Antibody replacements against a Micrococcales ATP-binding protein

A glutamate on a helix of the target, an ATP-binding protein from Micrococcales, stands out in this site, surrounded by the light-chain loops of an antibody Fv. All structures and binding outcomes here are computational predictions, and none has been tested by experiment.

Target sequence: MEIRIGIKHSPRELAFDTDSSAAEVRGVVEEAVSNGAALITLSDVKGHQYLVHTDAILYVELGGEGGRKVGFIS

Starting design: VH: EVQLVQSGAEVKKPGESLKISCQAFGYSDDELLIEWIRQMPGQGLEWIGLIIEVNSRINYNENFKGQATLSADKSSSTAYLQWSSLKASDTAMYFCARIDLNGPLRSVAPYWGQGTMVTVSS VL: DVVMTQTPLSLPVTPGEPASISCTSGQSLVTLYGVNLLHWYLQKPGQSPKLLIYKASNRFSGVPDRFSGSGSGTDFTLKISRVEAEDVGVYFCSQTYELPRTFGQGTKLEIK

In silico complex, binder last:
């Protein structure tokens, strides 16, 4: 599944592929946003970790079943 | 203190175009994330789309692709909705709303502009 | 698109009495860790919509405590413990789980 993250002050999205489900990624991001966590850690299919400051996130776009967009979190 | 101010009401004929503005004031974060919603007379709310200025990201409601065009100008903190080839069925109140970037309200739009009434008469 | 269905569409209420509005979504709006991406707005006559309740149950700043939200997944409720004359308007539920953002049809609350 492809993930795209809009970042404050950046004209470019962060984009990568993950083995995590859309439900798992949405849950982690929304929990962190709602509880005021400072960092979110996400992993790509190659095992690379992305540490993203919650305060820097404008939105998270998740790839979906049949190419449908499943979530849009800011 | 936090405020969205929209351009004034417009009366149009079918086939004419529309450009309405939404200027943001009083936000502590200088990022411009604006969504647009319309309300036809006596009816509910329809989401038109959103724009994120910093990376020029735009998402349209499928129903309005090819009709609506969103743009933004960071220097004036202003978003624009353009509508081509208006029909009488496009008569509606058009609202802008800013997506909040603070705390648990992130992705929610707590305050909306005052609305711009657009009347399209044949 | 996520279909949002409100009941009732018209709600006449005697002042001082409770009111309850239901919102049902065509798919679940709860995340794995229990966050519900469902919100309530009030549009008073001649005004733009204003946020009342966010993420199912959290009152927005300045909203009186007579307003409360509950529910999870697909079924949500807005309650007003004692209706006041200033509560007149149209109440909308809204989802932010996916794009396009969608709204219930609205519930018009009136004083009878």
């Amino acid at each position: 599944m492809e993930i795209r993250i809009g970042i404050k002050h950046s004209p470019r999205e962060l984009a990568f592929d993950t083995d995590s489900s859309a439900a798992e990624v949405r849950g982690v991001v929304e929990e962190a946003v709602s509880n005021g966590a400072a960092l979110i850690t996400l992993s790509d299919v190659k095992g690379h970790q992305y540490l993203v400051h919650t305060d820097a996130i404008l939105y998270v776009e998740l790839g979906g079943e049949g190419g449908r967009k499943v979530g849009f979190i800011s | 203190e936090v405020q969205l101010v929209q351009s004034g009401a417009e009366v149009k004929k079918p086939g004419e175009s529309l450009k309405i503005s939404c200027q943001a004031f009083g936000y502590s974060d200088d990022e411009l994330l604006i969504e647009w919603i319309r309300q036809m007379p006596g009816q509910g709310l329809e989401w038109i789309g959103l724009i994120i200025e910093v990376n020029s990201r735009i998402n349209y409601n499928e129903n309005f692709k090819g009709q609506a065009t969103l743009s933004a100008d960071k220097s004036s903190s202003t978003a624009y909705l353009q509508w081509s080839s208006l029909k009488a069925s496009d008569t509606a109140m058009y609202f802008c709303a800013r997506i909040d970037l603070n705390g648990p309200l992130r992705s929610v739009a707590p305050y909306w502009g005052q609305g711009t009434m657009v009347t399209v008469s044949s | 698109d996520v279909v949002m269905t409100q009941t009732p569409l018209s709600l006449p209420v005697t002042p001082g009495e409770p009111a309850s509005i239901s919102c049902t979504s065509g798919q679940s709006l709860v995340t794995l860790y229990g966050v519900n991406l469902l919100h309530w707005y009030l549009q008073k006559p001649g005004q733009s919509p204003k946020l009342l309740i966010y993420k199912a149950s959290n009152r927005f700043s300045g909203v009186p405590d007579r307003f409360s939200g509950s529910g999870s997944g697909t079924d949500f409720t807005l309650k007003i413990s004692r209706v006041e004359a200033e509560d007149v308007g149209v109440y909308f539920c809204s989802q932010t789980y996916e794009l396009p953002r969608t709204f219930g049809q609205g519930t018009k609350l009136e004083i009878k």

Residues are numbered sequentially along each chain, without an antibody numbering scheme. The glutamate is target E30. The heavy chain mostly faces the target's strands, the loop from K8 to E13, and the tail ending at S74. Each candidate is made from and compared with the parent, the best design so far.

Problem. How does light-chain Y33F, in CDR-L1, affect the starting design?

Solution. It is predicted to weaken binding. The tyrosine lies against G27, V28 and E31 on the target helix, whereas phenylalanine meets E30 and E31. Heavy-chain packing on target K8 and L58 also thins. The hydroxyl may help position the ring beside this acidic surface.

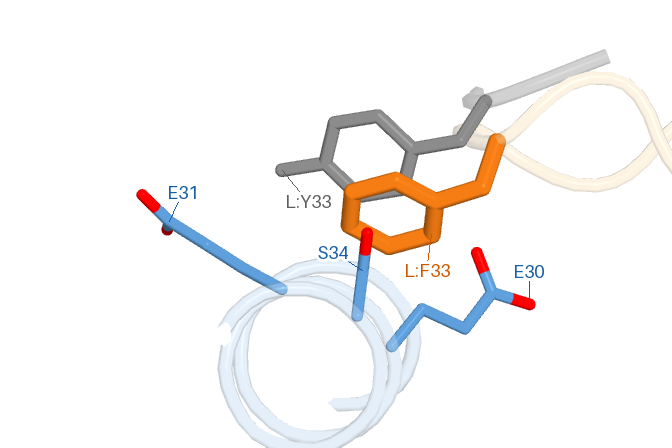
Light-chain Y33F near target E30, E31 and S34, with the old binder laid onto the new pose, the old side chain gray, the new one orange and target residues blue. Throughout, dashed lines are the polar contacts of just the one model drawn; the description keeps to bonds found in a majority of the models.

Problem. What follows from heavy-chain R57Q+S107T, in CDR-H2 and CDR-H3?

Solution. Predicted binding is greatly reduced, and the complex cannot be modelled reliably. In the parent, heavy-chain R57 forms salt bridges with target E13 and E61 and rests on Y59, while heavy-chain S107 fits against target I73 and S74. Glutamine removes the charge and threonine adds a branch. Either could be responsible.

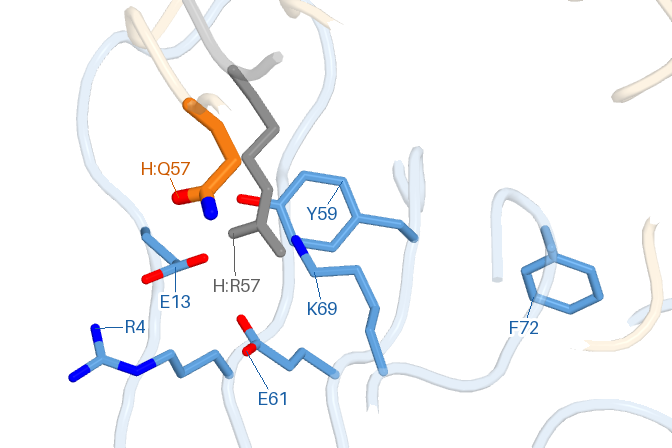
Heavy-chain R57Q with target residues including E13, Y59 and E61.

Problem. How does heavy-chain D100T + light-chain K55N, in CDR-H3 and CDR-L2, fare?

Solution. This candidate is expected to be a much weaker binder, with no dependable placement on the target. Light-chain K55 pairs with target E30, a salt bridge that neutral asparagine cannot make. Heavy-chain D100 only grazes target S74, but it could matter to its own loop, so the lysine cannot take all the blame.

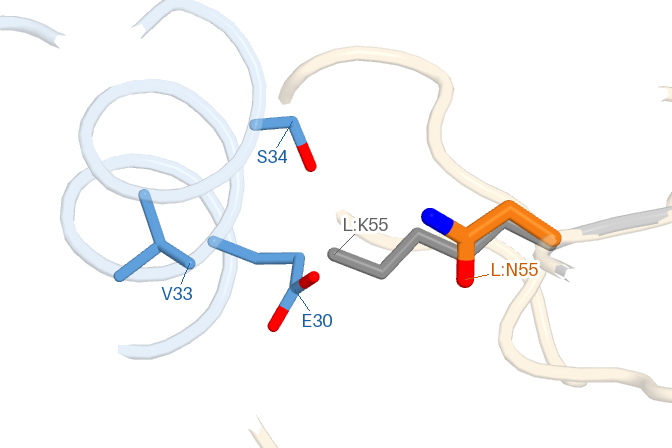
Light-chain K55N, laid onto the earlier design's pose, near target E30, V33 and S34.

Problem. What does light-chain L99A do in CDR-L3?

Solution. It underperforms in silico. Leucine covers the ring of target F72, and alanine makes no lasting contact with the target. Heavy-chain I52 loses its hold on F72 too. The exposed aromatic ring seems to need a hydrophobic partner with more reach than a methyl group.

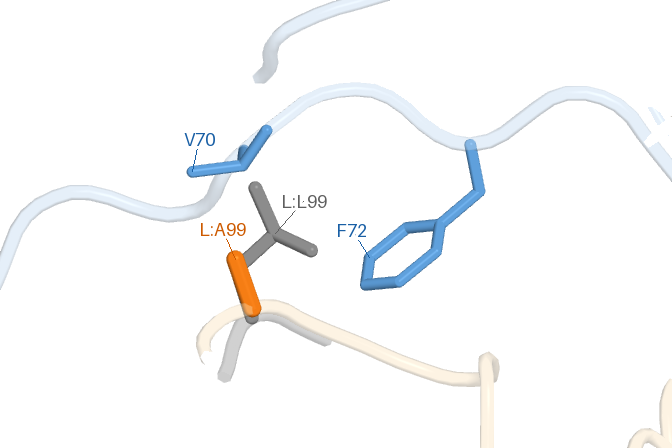
Light-chain L99A beside target V70 and F72.

Problem. Consider light-chain L32Y, in CDR-L1. What is the effect?

Solution. The candidate is inferior by the score. Leucine rests on target E24. Tyrosine instead lies against target G27, with a backbone hydrogen bond to E30. Neighbouring light-chain Y33 gains contacts farther along the helix, but heavy-chain packing on target K8, V33 and L58 is reduced. The new contacts appear to come at the cost of the wider fit.

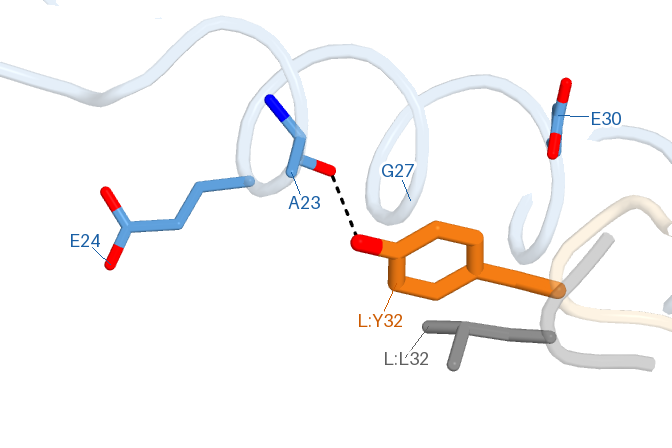
Light-chain L32Y near target A23, E24, G27 and E30, with the old binder laid onto the new pose.

Problem. What happens with heavy-chain V54G, in CDR-H2?

Solution. The replacement is predicted to weaken binding severely, leaving the binding arrangement uncertain. Valine sits against H9 and S10 in the target loop. Glycine has no side chain to fill that space, and its flexibility may also loosen the antibody loop.

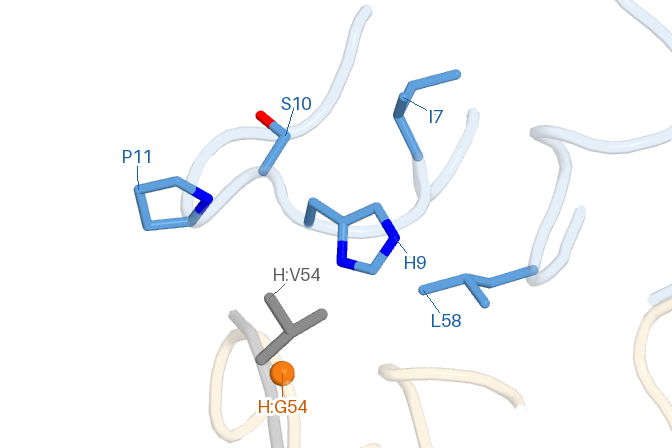
Heavy-chain V54G, laid onto the earlier design's pose, near target H9, S10 and P11.

Problem. And heavy-chain V54L, at the same position?

Solution. Predicted binding is again sharply reduced. Leucine keeps target H9 and S10 and also reaches L58. However, heavy-chain L101 leaves target K8, and heavy-chain R106 loses its hydrogen bond to the backbone of target T54. Together with the glycine result, this suggests a space suited to valine's size and shape.

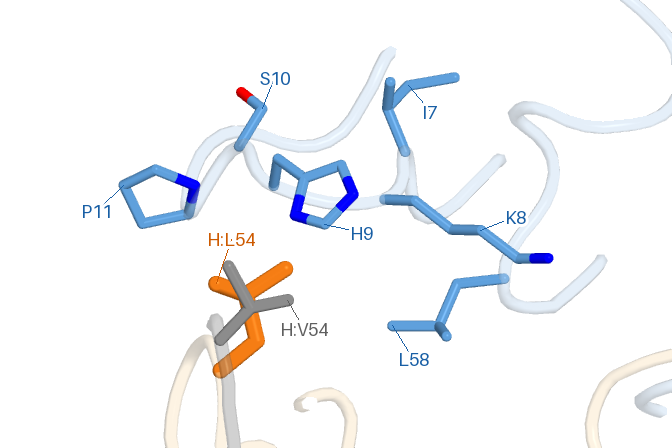
Heavy-chain V54L among target residues including H9, S10 and L58.

Problem. How does light-chain V35I+Y97R, in CDR-L1 and CDR-L3, compare with the parent?

Solution. It is far inferior by the score and yields no trustworthy model of the complex. Light-chain V35 touches target E30, while light-chain Y97 lies against target R26 and hydrogen-bonds to it through the backbone. Arginine beside R26 could be repelled, and isoleucine could crowd the helix. Their effects cannot be separated.

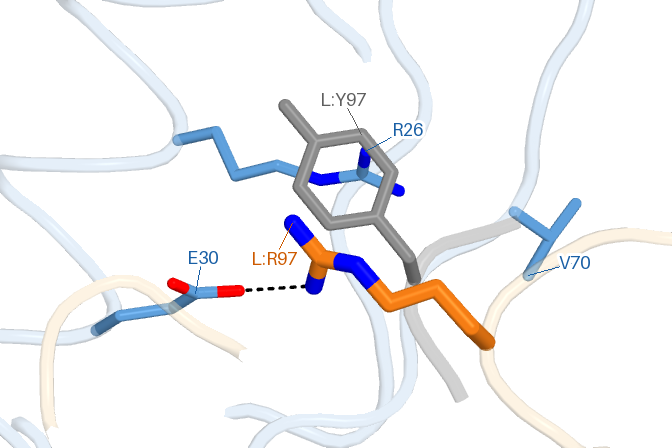
Light-chain Y97R with target R26, E30 and V70.

Problem. Light-chain R101E reverses a charge in CDR-L3. What results?

Solution. The candidate is expected to be a weaker binder. Arginine only brushes target F72, and glutamate has no persistent target contact. Heavy-chain packing on target K8 and L58 recedes, despite small gains elsewhere. The direct contacts explain little, although an extra negative charge may be unwelcome against this acidic target.

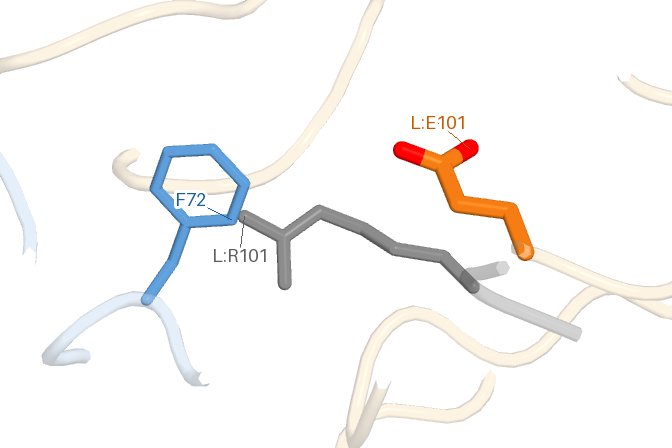
Light-chain R101E near target F72.

Problem. What comes of heavy-chain N59V + light-chain L32E, in CDR-H2 and CDR-L1?

Solution. Predicted binding is reduced. Heavy-chain position 59 stays peripheral, exchanging faint contact with target E61 and F72 for faint contact with K69. Light-chain E32 gives up the leucine's contact with target E24 and makes a backbone hydrogen bond to E30, bringing like charges close together. Light-chain Y97 also loses its hydrogen bond to target R26. Repulsion is plausible, but neither replacement is tested alone.

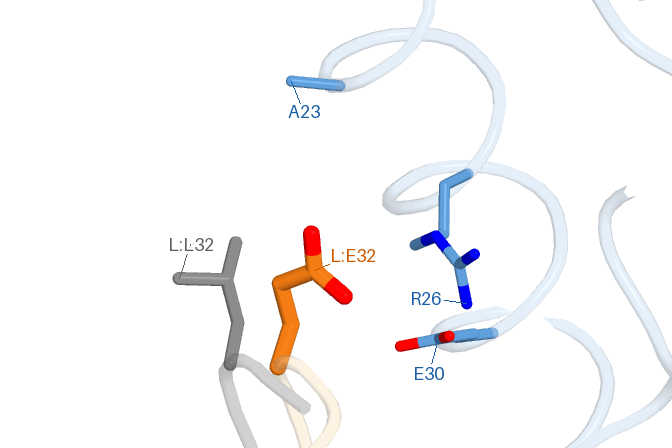
Light-chain L32E near target A23, R26 and E30, with the old binder laid onto the new pose.

Problem. Heavy-chain D100E lengthens a CDR-H3 side chain by one carbon. What is the outcome?

Solution. It underperforms badly in silico, with no convincing docked structure. The aspartate's marginal contact with target S74 does not explain this. Both candidates that replace it fare very poorly, so it may help shape CDR-H3.

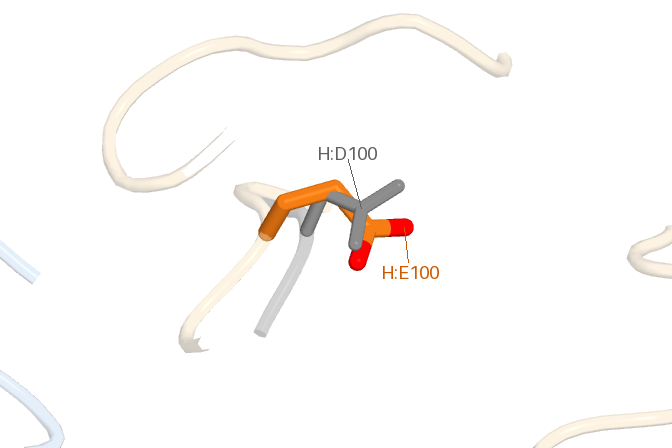
Heavy-chain D100E, laid onto the earlier design's pose, with no target residue close enough to be drawn.

Problem. What is the effect of light-chain E98M, in CDR-L3?

Solution. A much weaker binder is expected. Glutamate skims target K69 and V70, and methionine skims V70 and G71. Farther away, the heavy chain loses contacts with target K8, L58 and the T54 backbone. Removing a negative charge near target K69 may contribute, but such light local contacts leave the size of the drop unexplained.

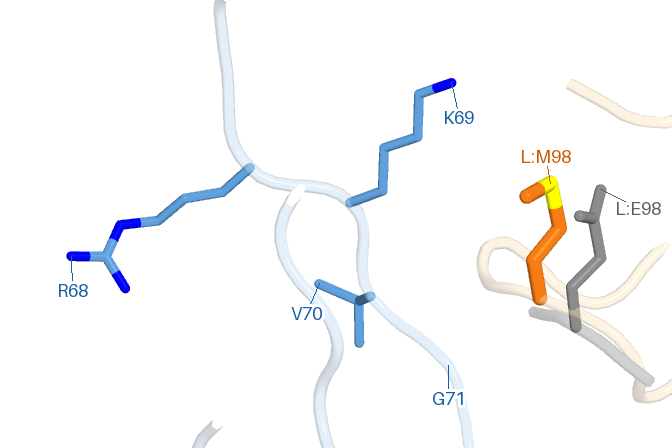
Light-chain E98M beside target R68, K69, V70 and G71.

Problem. How does heavy-chain R106W, in CDR-H3, fare?

Solution. It is predicted to strengthen binding and becomes the new parent. Arginine touches target V33 and S74 and hydrogen-bonds to the backbones of T54, I57 and S74. Tryptophan keeps the I57 bond and nestles among target V29, E30, V33, I57, Y59 and I73. Its broad ring probably suits this largely hydrophobic pocket between helix and strands. That seems to outweigh the lost hydrogen bonds and the lost contact of heavy-chain I52 with target F72.

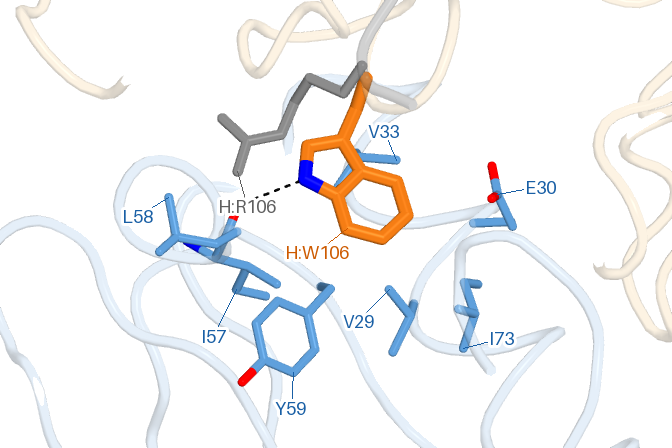
Heavy-chain R106W among target V29, E30, V33, I57, L58, Y59 and I73.

Problem. What does heavy-chain L101M, also in CDR-H3, do to this parent?

Solution. Predicted binding is essentially unchanged, so leucine stays. Methionine covers target K8 and L58 just as leucine does, and heavy-chain N102 gains a hydrogen bond to target K8 without evident benefit. Either hydrophobic side chain appears adequate.

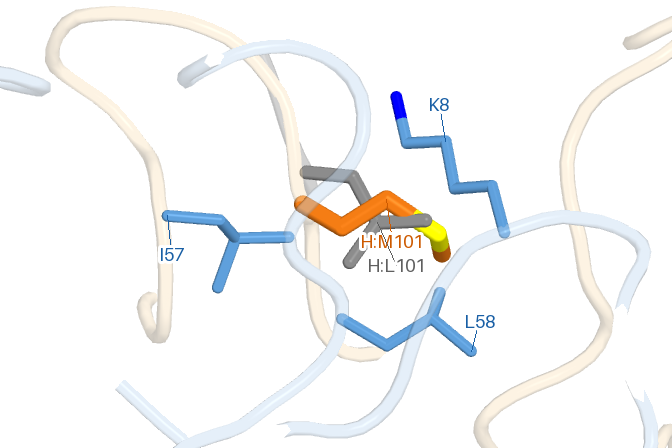
Heavy-chain L101M with target K8, I57 and L58.

Problem. What follows from heavy-chain W106R + light-chain Y97F, in CDR-H3 and CDR-L3?

Solution. The pair is predicted to weaken binding. Arginine regains the hydrogen bond to the target T54 backbone, but gives up packing on V29, I57, Y59 and I73 and brings its charge near target K8. Light-chain F97 preserves the tyrosine's contacts with target R26. The earlier single replacement points to the loss of tryptophan as the likely cause, though phenylalanine may contribute.

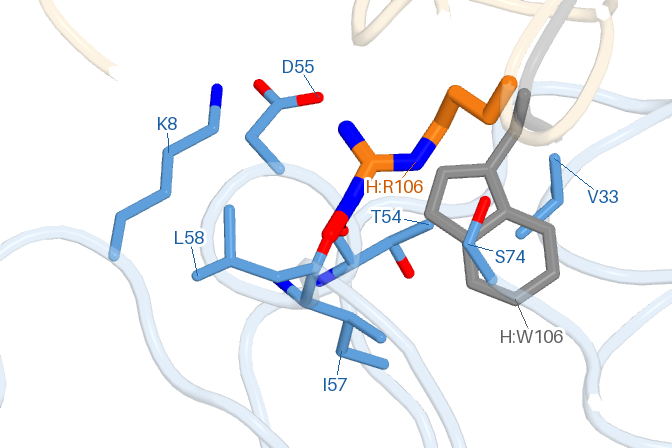
Heavy-chain W106R with target residues including K8, V33, T54 and I57.

Problem. How does heavy-chain R57K + light-chain L37K, in CDR-H2 and CDR-L1, compare?

Solution. It outperforms the parent in silico and replaces it. Heavy-chain K57 retains the salt bridges to target E13 and E61 and the contact with Y59. Light-chain K37 still rests on target E30, as leucine does, and adds a salt bridge to it. Meanwhile, heavy-chain D29 loses its salt bridge with target K8, and heavy-chain W106 leaves target Y59. The added charge pair is a plausible source of the gain, but neither lysine is tested alone.

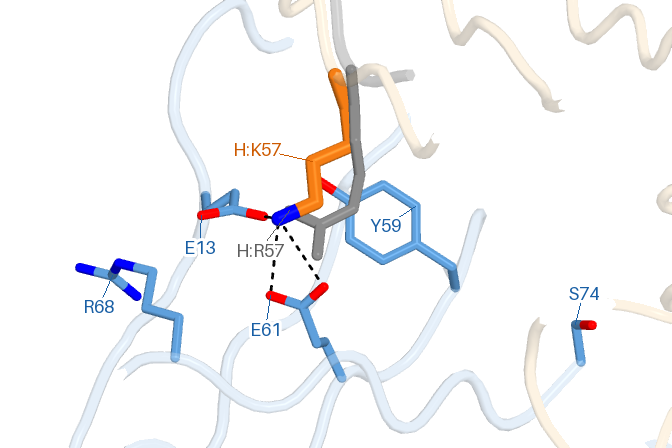
Heavy-chain R57K with target residues including E13, Y59 and E61.

The best design overall carries heavy-chain R57K+R106W and light-chain L37K. It is expected to be a much stronger binder than the starting design, and its interface is modelled with confidence.

Final design: VH: EVQLVQSGAEVKKPGESLKISCQAFGYSDDELLIEWIRQMPGQGLEWIGLIIEVNSKINYNENFKGQATLSADKSSSTAYLQWSSLKASDTAMYFCARIDLNGPLWSVAPYWGQGTMVTVSS VL: DVVMTQTPLSLPVTPGEPASISCTSGQSLVTLYGVNKLHWYLQKPGQSPKLLIYKASNRFSGVPDRFSGSGSGTDFTLKISRVEAEDVGVYFCSQTYELPRTFGQGTKLEIK

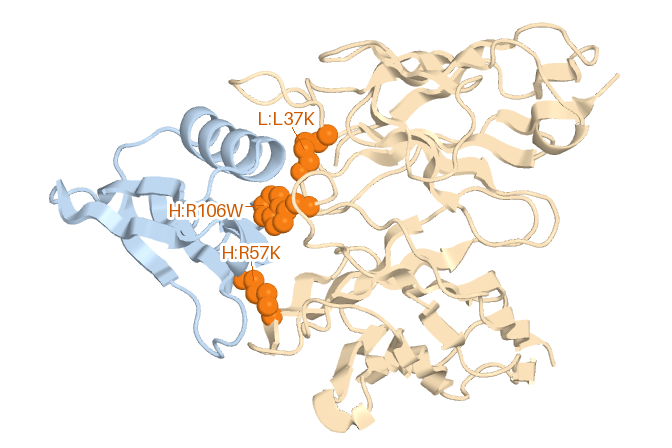
The whole final complex, with the target pale blue, the binder pale orange and the side chains that differ from the start as orange spheres.

For this target, the predictions favor a large aromatic side chain at heavy-chain 106, filling the pocket of target V29, V33, I57 and I73 while hydrogen-bonding to the I57 backbone. They also appear to favor positive charges facing the acidic patches: light-chain K37 and K55 at target E30, and heavy-chain K57 at target E13 and E61. The evidence for these charges comes only from paired replacements.

Around these anchors, the predictions favor valine at heavy-chain 54 against target H9 and S10, leucine or methionine at heavy-chain 101 against target K8 and L58, and leucine at light-chain 99 over target F72. Light-chain L32 and Y33 suit the target helix, where the tyrosine hydrogen-bonds to E24 in the final model.

They argue against shrinking or enlarging heavy-chain V54, trimming light-chain L99 and, more tentatively, placing like charges near target E30 or R26. Heavy-chain D100 and light-chain E98 and R101 are also best retained: although they hardly meet the target in the starting design, replacing any one of them reduces predicted binding.